User: A lone arginine stands among aspartates and hydrophobic side chains at this helical site on a four-helix bundle copper-binding protein. What does such a surface want from a minibinder?

Target sequence: MHTQEMIAAHPHVQGNVNEALLRCIDLCHDCAQACTACADACLGEKGVSELIQCIRLNLDCADLCNASAGIGSRRTGSNQEVMKRVLEACAEACRVCAEECGKHATRHNHCRICADACRACEDACTRAIGTIKVAMH

Starting binder: GREELEREAERLVEEIVAELRAYLAYHMESEARIQEALAKAGSPEEFAEVAEMVARVFAEKARFKARITRLIERLEAVEERLAQ

Folding the sequences together gives this model.
């Protein structure tokens, strides 16, 4: 993936690569795509009336994952406090989305795939949050 | 009667699905616009312009959500009457 190479080459990174953040960015990209594809698949299901909440949460999660990946990729002028708060929101969106998609996982394989992606992304966001140092003074 | 309520429920589901389909299309289009703008931005003013774009997109998404919520509330009321 070019994201890692681009960030590592960034003049403000100077070889100090945060691997947990890079993994988080990659998984946020994957989760955003998985949630978008799952919402689309849900709209094609015969039983779509039972999937309305799943679709709504998928689109919310995709929004936060896309925002997290974008902010995490920008190293010029990045704000660690903003980054931490965005990742916290993203982790919560992923958790809630995984819970809802999980209710439909046995009936719809795309919901199982999306729930797995959301759980992986939630974990990656949580790990990246733990590496972010914010001045408390 | 019951047949009329069942037809109303079906119409509401169709409206909700149509709104969700439009919302998904808007989501995909707006995310592409935001990502392109973020890739090109390099100055504080350009980043501020992206932030304004994001605010407008989220405002429009909120309007979709409000319409969908109202339709869902109407469907729930019809479904409650059918359960009686």
């Amino acid at each position: 993936m070019h994201t890692q190479e681009m960030i590592a080459a960034h003049p403000h990174v100077q070889g100090n690569v945060n691997e947990a953040l890079l993994r988080c960015i990659d998984l946020c990209h994957d989760c955003a795509q998985a949630c978008t594809a799952c919402a689309d698949a849900c709209l094609g299901e015969k039983g779509v009336s039972e999937l309305i909440q799943c679709i709504r949460l998928n689109l919310d999660c995709a929004d936060l994952c896309n925002a997290s990946a974008g902010i995490g990729s920008r190293r010029t002028g990045s704000n660690q406090e903003v980054m931490k708060r965005v990742l916290e929101a993203c982790a919560e969106a992923c958790r809630v989305c995984a819970e809802e998609c999980g209710k439909h996982a046995t009936r719809h394989n795309h919901c199982r795939i999306c729930a797995d992606a959301c759980r992986a992304c939630e974990d990656a966001c949580t790990r990246a949050i733990g590496t972010i140092k914010v001045a408390m003074h | 009667g019951r047949e009329e309520l069942e037809r109303e429920a079906e119409r509401l589901v169709e409206e909700i699905v149509a709104e969700l389909r439009a919302y998904l299309a808007y989501h995909m289009e707006s995310e592409a616009r935001i990502q392109e703008a973020l890739a090109k931005a390099g100055s504080p003013e350009e980043f501020a312009e992206v932030a304004e774009m994001v605010a407008r997109v989220f405002a429009e998404k909120a309007r979709f959500k409000a319409r969908i919520t109202r339709l869902i509330e109407r469907l729930e009321a019809v479904e409650e009457r059918l359960a009686q």

Expert: Single replacements can show that, each compared with the baseline, the best design so far. All structures and binding changes here are computed predictions, not measurements.

User: Binder Phe47, in helix 2, has no lasting contact with the target. What does phenylalanine 47 to glutamate do?

Expert: Computed binding is essentially unchanged, and the start remains the baseline. Glutamate forms no lasting contact either, which probably explains the indifference.

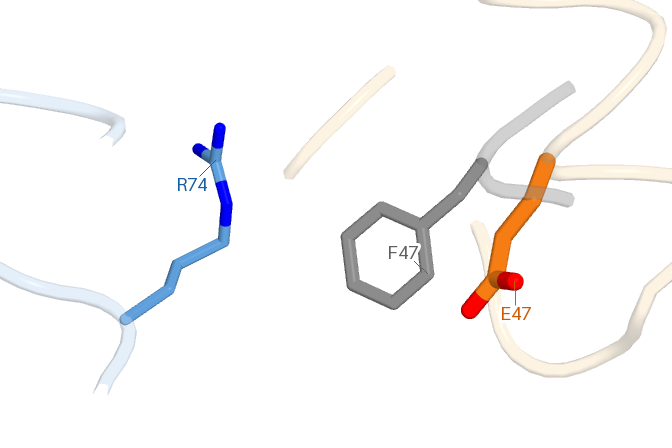
Binder phenylalanine 47 to glutamate is shown with target Arg74, with the old side chain gray, the new one orange and the target residue blue. Here and below, any dashes link polar atoms that lie close in one sampled model; the text goes by what most predictions agree on, which may be fewer bonds.

User: Binder Leu20, in helix 1, rests against target Ile52 and Ile55. What about leucine 20 to serine?

Expert: This variant scores below the baseline and is set aside. Its placement on the target is uncertain, but a small polar serine presumably cannot cover the isoleucines as leucine does.

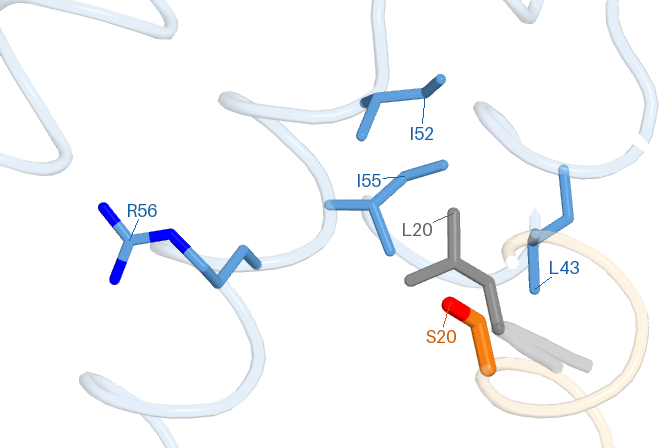
Binder leucine 20 to serine is shown with target Leu43, Ile52, Ile55 and Arg56.

User: Binder Tyr23, also in helix 1, lies against target Leu59. How does tyrosine 23 to lysine fare?

Expert: It is superior by the score and becomes the baseline. Lys23 still touches Leu59, while binder Glu31 loosens against target Asn66 and binder Thr69 loses its hydrogen bond to target Arg56. Lysine's carbon chain may preserve the packing while its charge suits a surface rich in aspartates, though it forms no salt bridge.

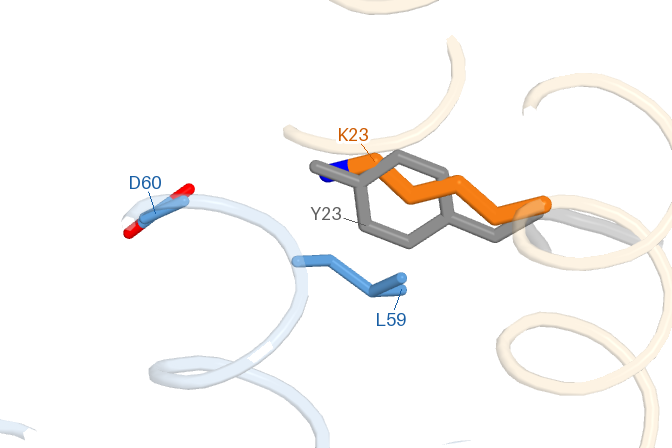
Binder tyrosine 23 to lysine is shown with target Leu59 and Asp60.

User: Binder Glu31, in helix 1, now only grazes target Asn66. What follows from glutamate 31 to aspartate?

Expert: The predicted effect is negative, so Glu31 stays. Aspartate grazes Asn66 too, and the contacts do not explain the drop.

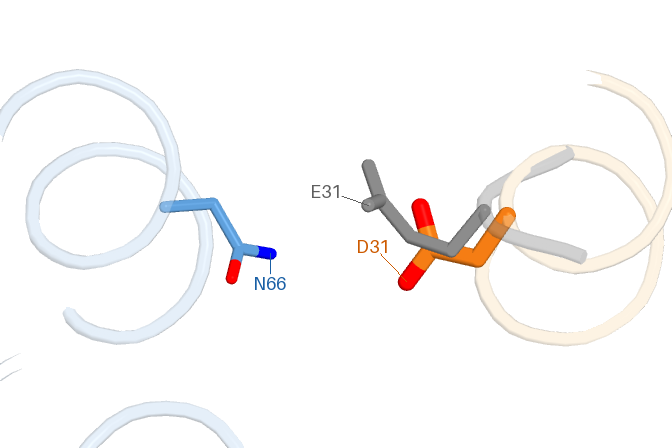
Binder glutamate 31 to aspartate is shown with target Asn66.

User: Where binder Leu20 meets target Ile52 and Ile55, what about leucine 20 to tryptophan?

Expert: Computed binding goes down sharply, and leucine is kept. No reliable bound arrangement emerges. The bulky indole may simply not fit between the helices.

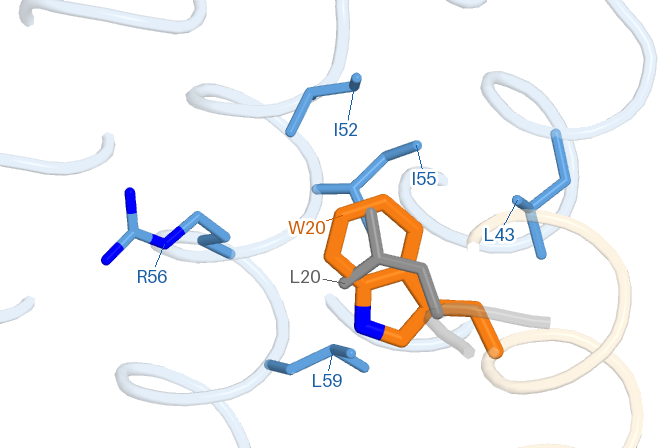
Binder leucine 20 to tryptophan is shown with target Leu43, Ile52, Ile55, Arg56 and Leu59.

User: And phenylalanine 47 to glutamine, at that binder position without a steady target partner?

Expert: It scores about level with the baseline, which stands. Glutamine finds no partner either, suggesting that this position matters little to the interface.

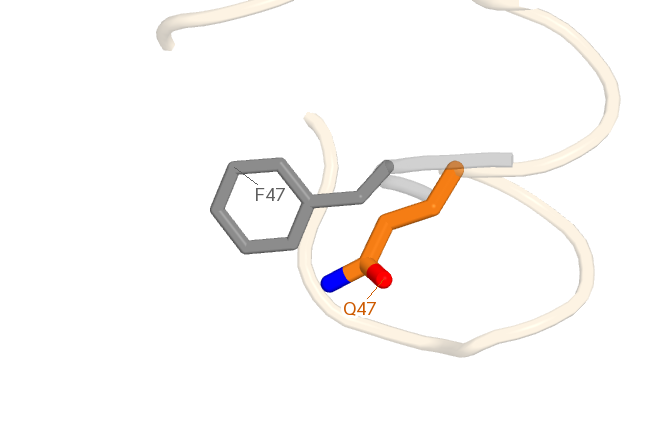
Binder phenylalanine 47 to glutamine is shown, with no target residue near enough to draw.

User: Binder Thr69, in helix 2, just brushes target Arg56. What does threonine 69 to aspartate do?

Expert: Computed binding goes up, and Asp69 joins Lys23 in the baseline. It forms a salt bridge with Arg56, and that charge pairing is the likely source of the gain. Meanwhile binder Lys65 comes close to the similarly charged Arg56, and binder Lys61 loses its packing against target Asp63.

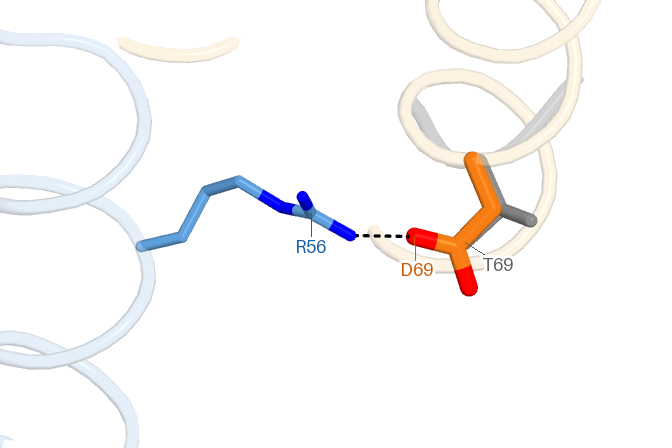
Binder threonine 69 to aspartate is shown with target Arg56.

User: Binder Lys23 touches target Leu59. With Asp69 present, what happens with lysine 23 to tyrosine?

Expert: The variant is inferior by the score, so Lys23 stays. Tyrosine also touches Leu59. Binder Lys65 trades its closeness to target Arg56 for a salt bridge with target Asp60, while binder Val17 loses contact with target Ile52. Lysine is favored in both backgrounds, consistent with a benefit from its charge.

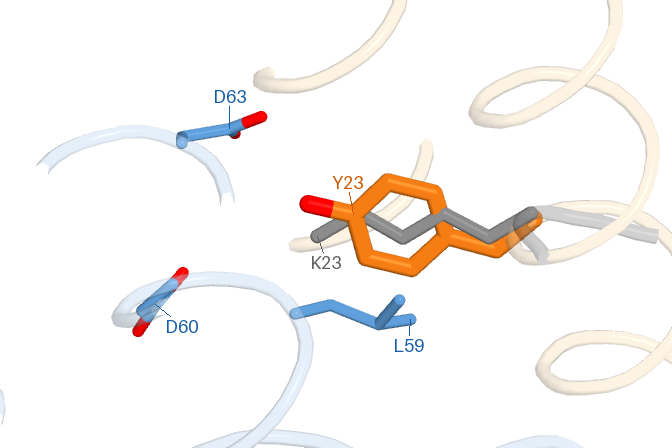
Binder lysine 23 to tyrosine is shown with target Leu59, Asp60 and Asp63.

User: Binder Ile72, in helix 2, leans on target Arg56. What about isoleucine 72 to valine?

Expert: It scores far above the baseline and is carried forward. Val72 still leans on Arg56. Binder His27 now packs against target Thr36, and binder Lys61 against target Asp63. Binder Lys65 leaves Arg56 and pairs with target Asp60, although binder Val17 loses target Ile52. Removing a little bulk may let the helices settle better across the site.

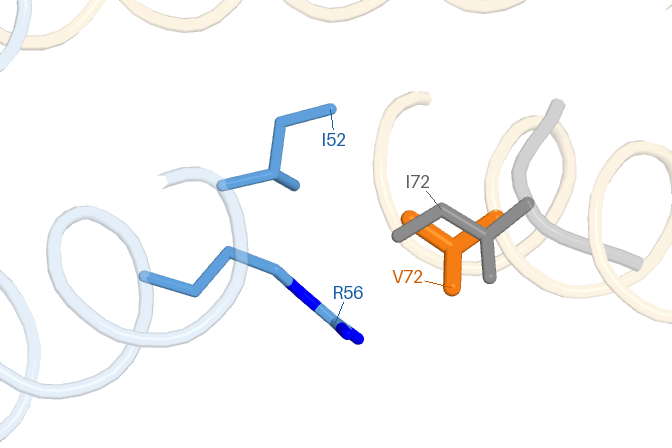
Binder isoleucine 72 to valine is shown with target Ile52 and Arg56.

User: Binder Glu31 still grazes target Asn66. How does glutamate 31 to leucine compare?

Expert: It scores below the baseline and is dropped. Leucine makes no persistent target contact. Given the aspartate result, both reach and polarity may matter, but so faint a contact is thin evidence.

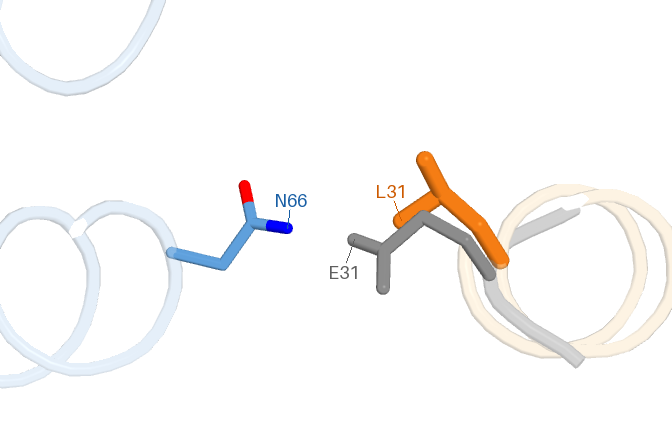
Binder glutamate 31 to leucine is shown with target Asn66.

User: Binder Leu24, in helix 1, nestles against target Ala39, Asp40 and Leu43. What does leucine 24 to arginine do?

Expert: The predicted effect is strongly negative, and Leu24 remains. The binder cannot be placed with confidence. Although Asp40 offers an opposite charge, a long, charged side chain probably suits this partly hydrophobic spot poorly.

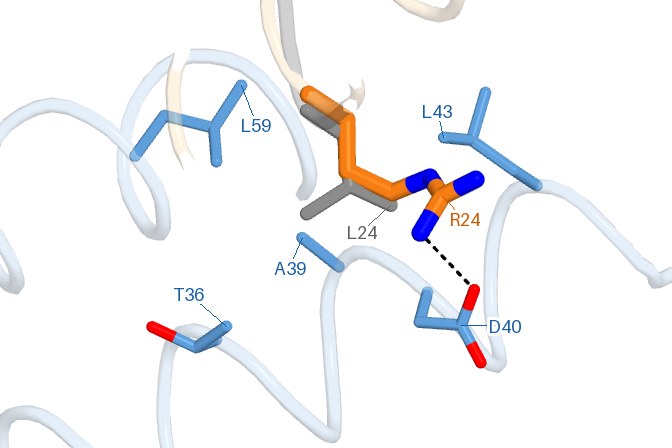
Binder leucine 24 to arginine is shown with target Thr36, Ala39, Asp40, Leu43 and Leu59.

User: Binder Lys61, in helix 2, lies against target Asp63 and forms a salt bridge with it. What about lysine 61 to methionine?

Expert: That variant is far inferior by the score, so lysine stays. Its bound position is unresolved. Methionine has a similar shape but no charge, which suggests that the salt bridge is an important anchor.

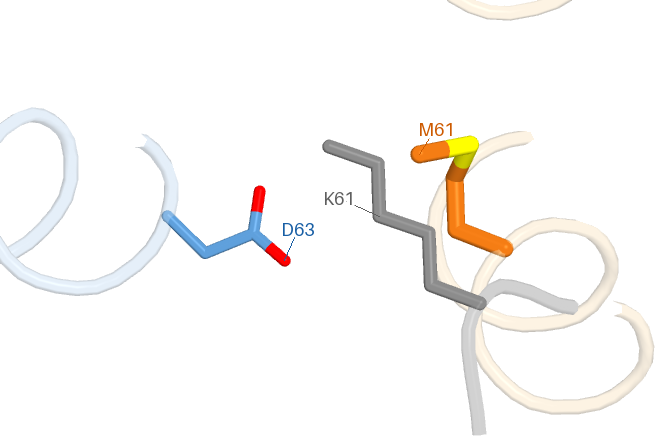
Binder lysine 61 to methionine is shown with target Asp63.

User: Binder Gln84, in the loop at the chain's end, has no regular target contact. What comes of glutamine 84 to serine?

Expert: The predicted effect is neutral, leaving the baseline as it is. Serine also lacks a regular contact, so the interface probably does not register the replacement.

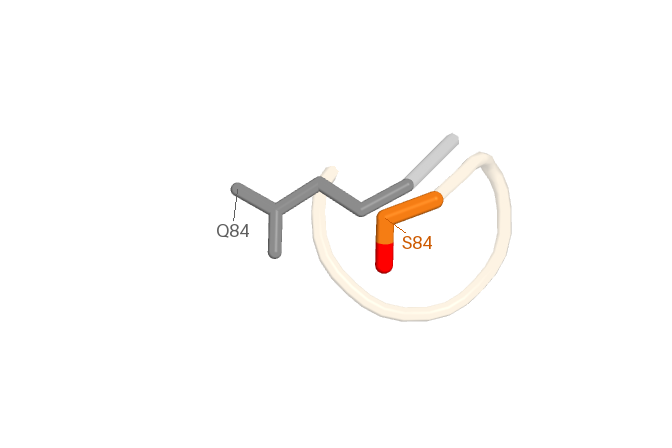
Binder glutamine 84 to serine is shown, with no target residue near enough to draw.

User: What about leucine 20 to phenylalanine, where the binder covers target Ile52 and Ile55?

Expert: It scores far below the baseline and is not kept. The ring touches both isoleucines plus target Leu43, Arg56 and Leu59. However, binder Leu24 loses target Ala39 and Leu43, and binder Ile68 loses Arg56. The ring seems to wedge its neighbors away, so broader contact at one position can cost packing elsewhere.

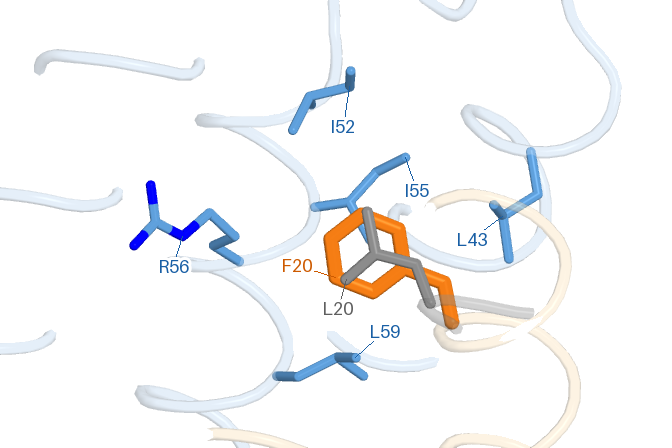
Binder leucine 20 to phenylalanine is shown with target Leu43, Ile52, Ile55, Arg56 and Leu59.

User: Binder Val72 rests on target Arg56. How does valine 72 to glutamate fare?

Expert: Computed binding goes down steeply, and Val72 is retained. Glutamate keeps the contact and adds a salt bridge to Arg56, which binder Leu20 now also touches. But binder His27 loses its packing against target Thr36, and binder Lys65 gives up target Asp60 and approaches Arg56. This resembles the arrangement with isoleucine, so a side chain larger than valine may unsettle the wider interface.

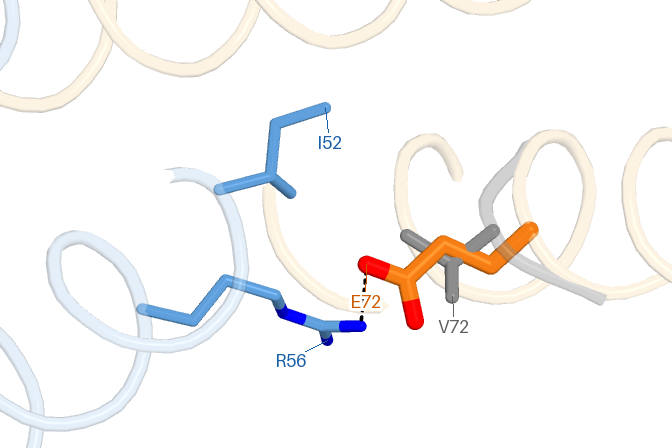
Binder valine 72 to glutamate is shown with target Ile52 and Arg56.

User: Binder Leu24 contacts target Ala39, Asp40 and Leu43. What does leucine 24 to valine do?

Expert: It is inferior by the score, and the baseline holds. Valine keeps Asp40 and Leu43 but loses Ala39, and both it and binder His27 now touch target Leu59. The shorter side chain probably fills this spot less well.

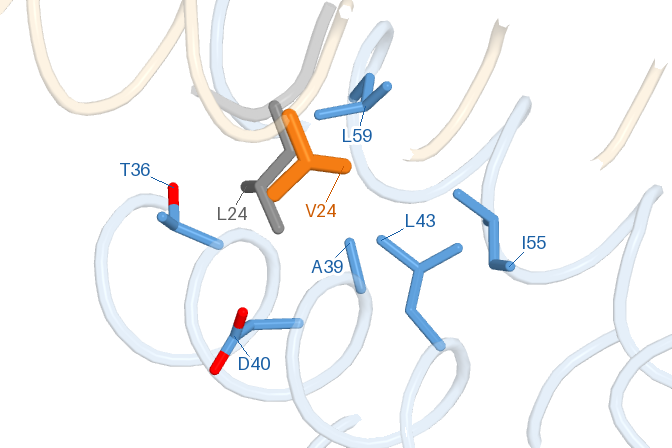
Binder leucine 24 to valine is shown with target residues including Ala39, Asp40, Leu43 and Leu59.

User: Binder Leu20 still sits on target Ile52 and Ile55. What does leucine 20 to serine do in the current baseline?

Expert: The predicted effect is large and negative, so leucine stays. Serine only skims target Leu43 and Ile55. Together with the aromatic variants, this suggests that the position needs hydrophobic coverage of about leucine's size.

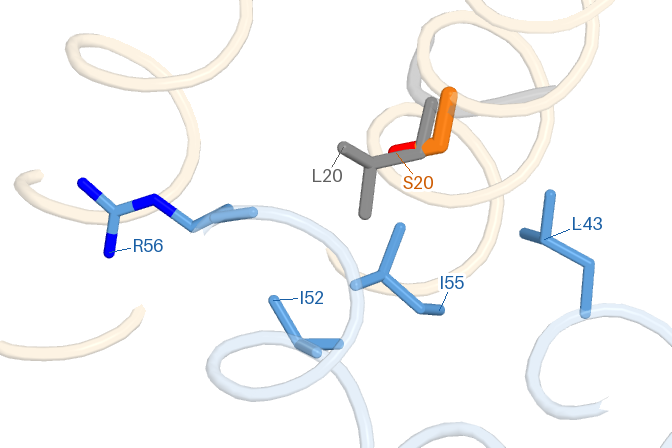
Binder leucine 20 to serine is shown with target Leu43, Ile52, Ile55 and Arg56.

User: Binder Arg21, in helix 1, hydrogen-bonds to the backbone of target Leu43. What about arginine 21 to tryptophan?

Expert: Computed binding goes down, and Arg21 is kept. Tryptophan lies against Leu43 without that bond. Binder Glu31 gains a hydrogen bond to target Asn66, but binder Leu20 loses target Ile52. The new contacts apparently do not repay the losses.

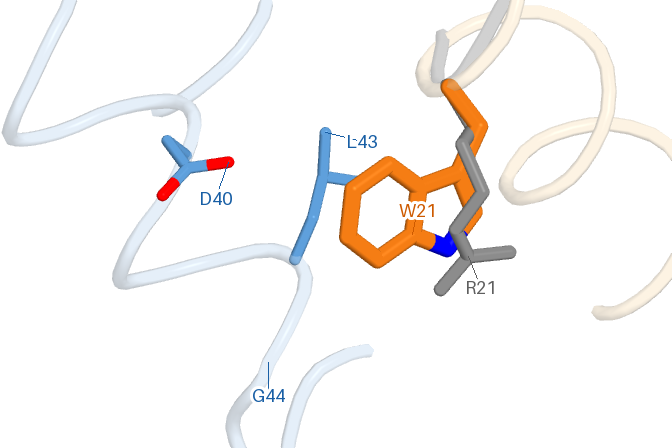
Binder arginine 21 to tryptophan is shown with target Asp40, Leu43 and Gly44.

User: Which design is best overall?

Expert: The one combining tyrosine 23 to lysine, threonine 69 to aspartate and isoleucine 72 to valine. It scores far above the start, and its interface is predicted with confidence.

Final binder: GREELEREAERLVEEIVAELRAKLAYHMESEARIQEALAKAGSPEEFAEVAEMVARVFAEKARFKARIDRLVERLEAVEERLAQ

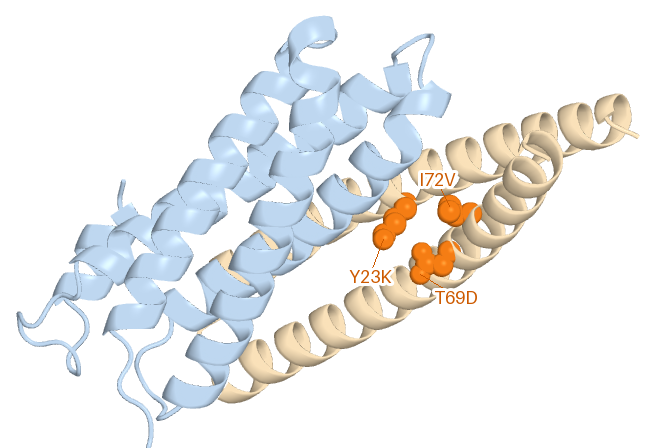
The whole final complex is shown with the target pale blue, the binder pale orange and the side chains that differ from the start as orange spheres.

User: So what does this target want from a binder?

Expert: The predictions favor a fitted hydrophobic center on binder helix 1, with Leu20 against target Ile52 and Ile55, and Leu24 against target Ala39, Asp40 and Leu43. Binder Val13, Ile16 and Val17 extend that surface and His27 bonds to target Thr36, though no variant tests them. Arginine is preferred at binder position 21, where it reaches the target backbone, lysine at 23 and glutamate at 31.

On helix 2, they favor complementary charges: binder Lys61 with target Asp63, and binder Asp69 with target Arg56, alongside the untested pairing of binder Lys65 with target Asp60. Arg56 also takes packing from binder Ile68 and a compact valine at 72.

The predictions argue against a small polar or bulky aromatic residue at binder position 20, a shorter or positively charged one at 24, losing the charge at 61, and glutamate at 72, even though it makes a salt bridge. The replacements at 47 and 84 make little difference. A new contact appears most useful when the surrounding fit survives it.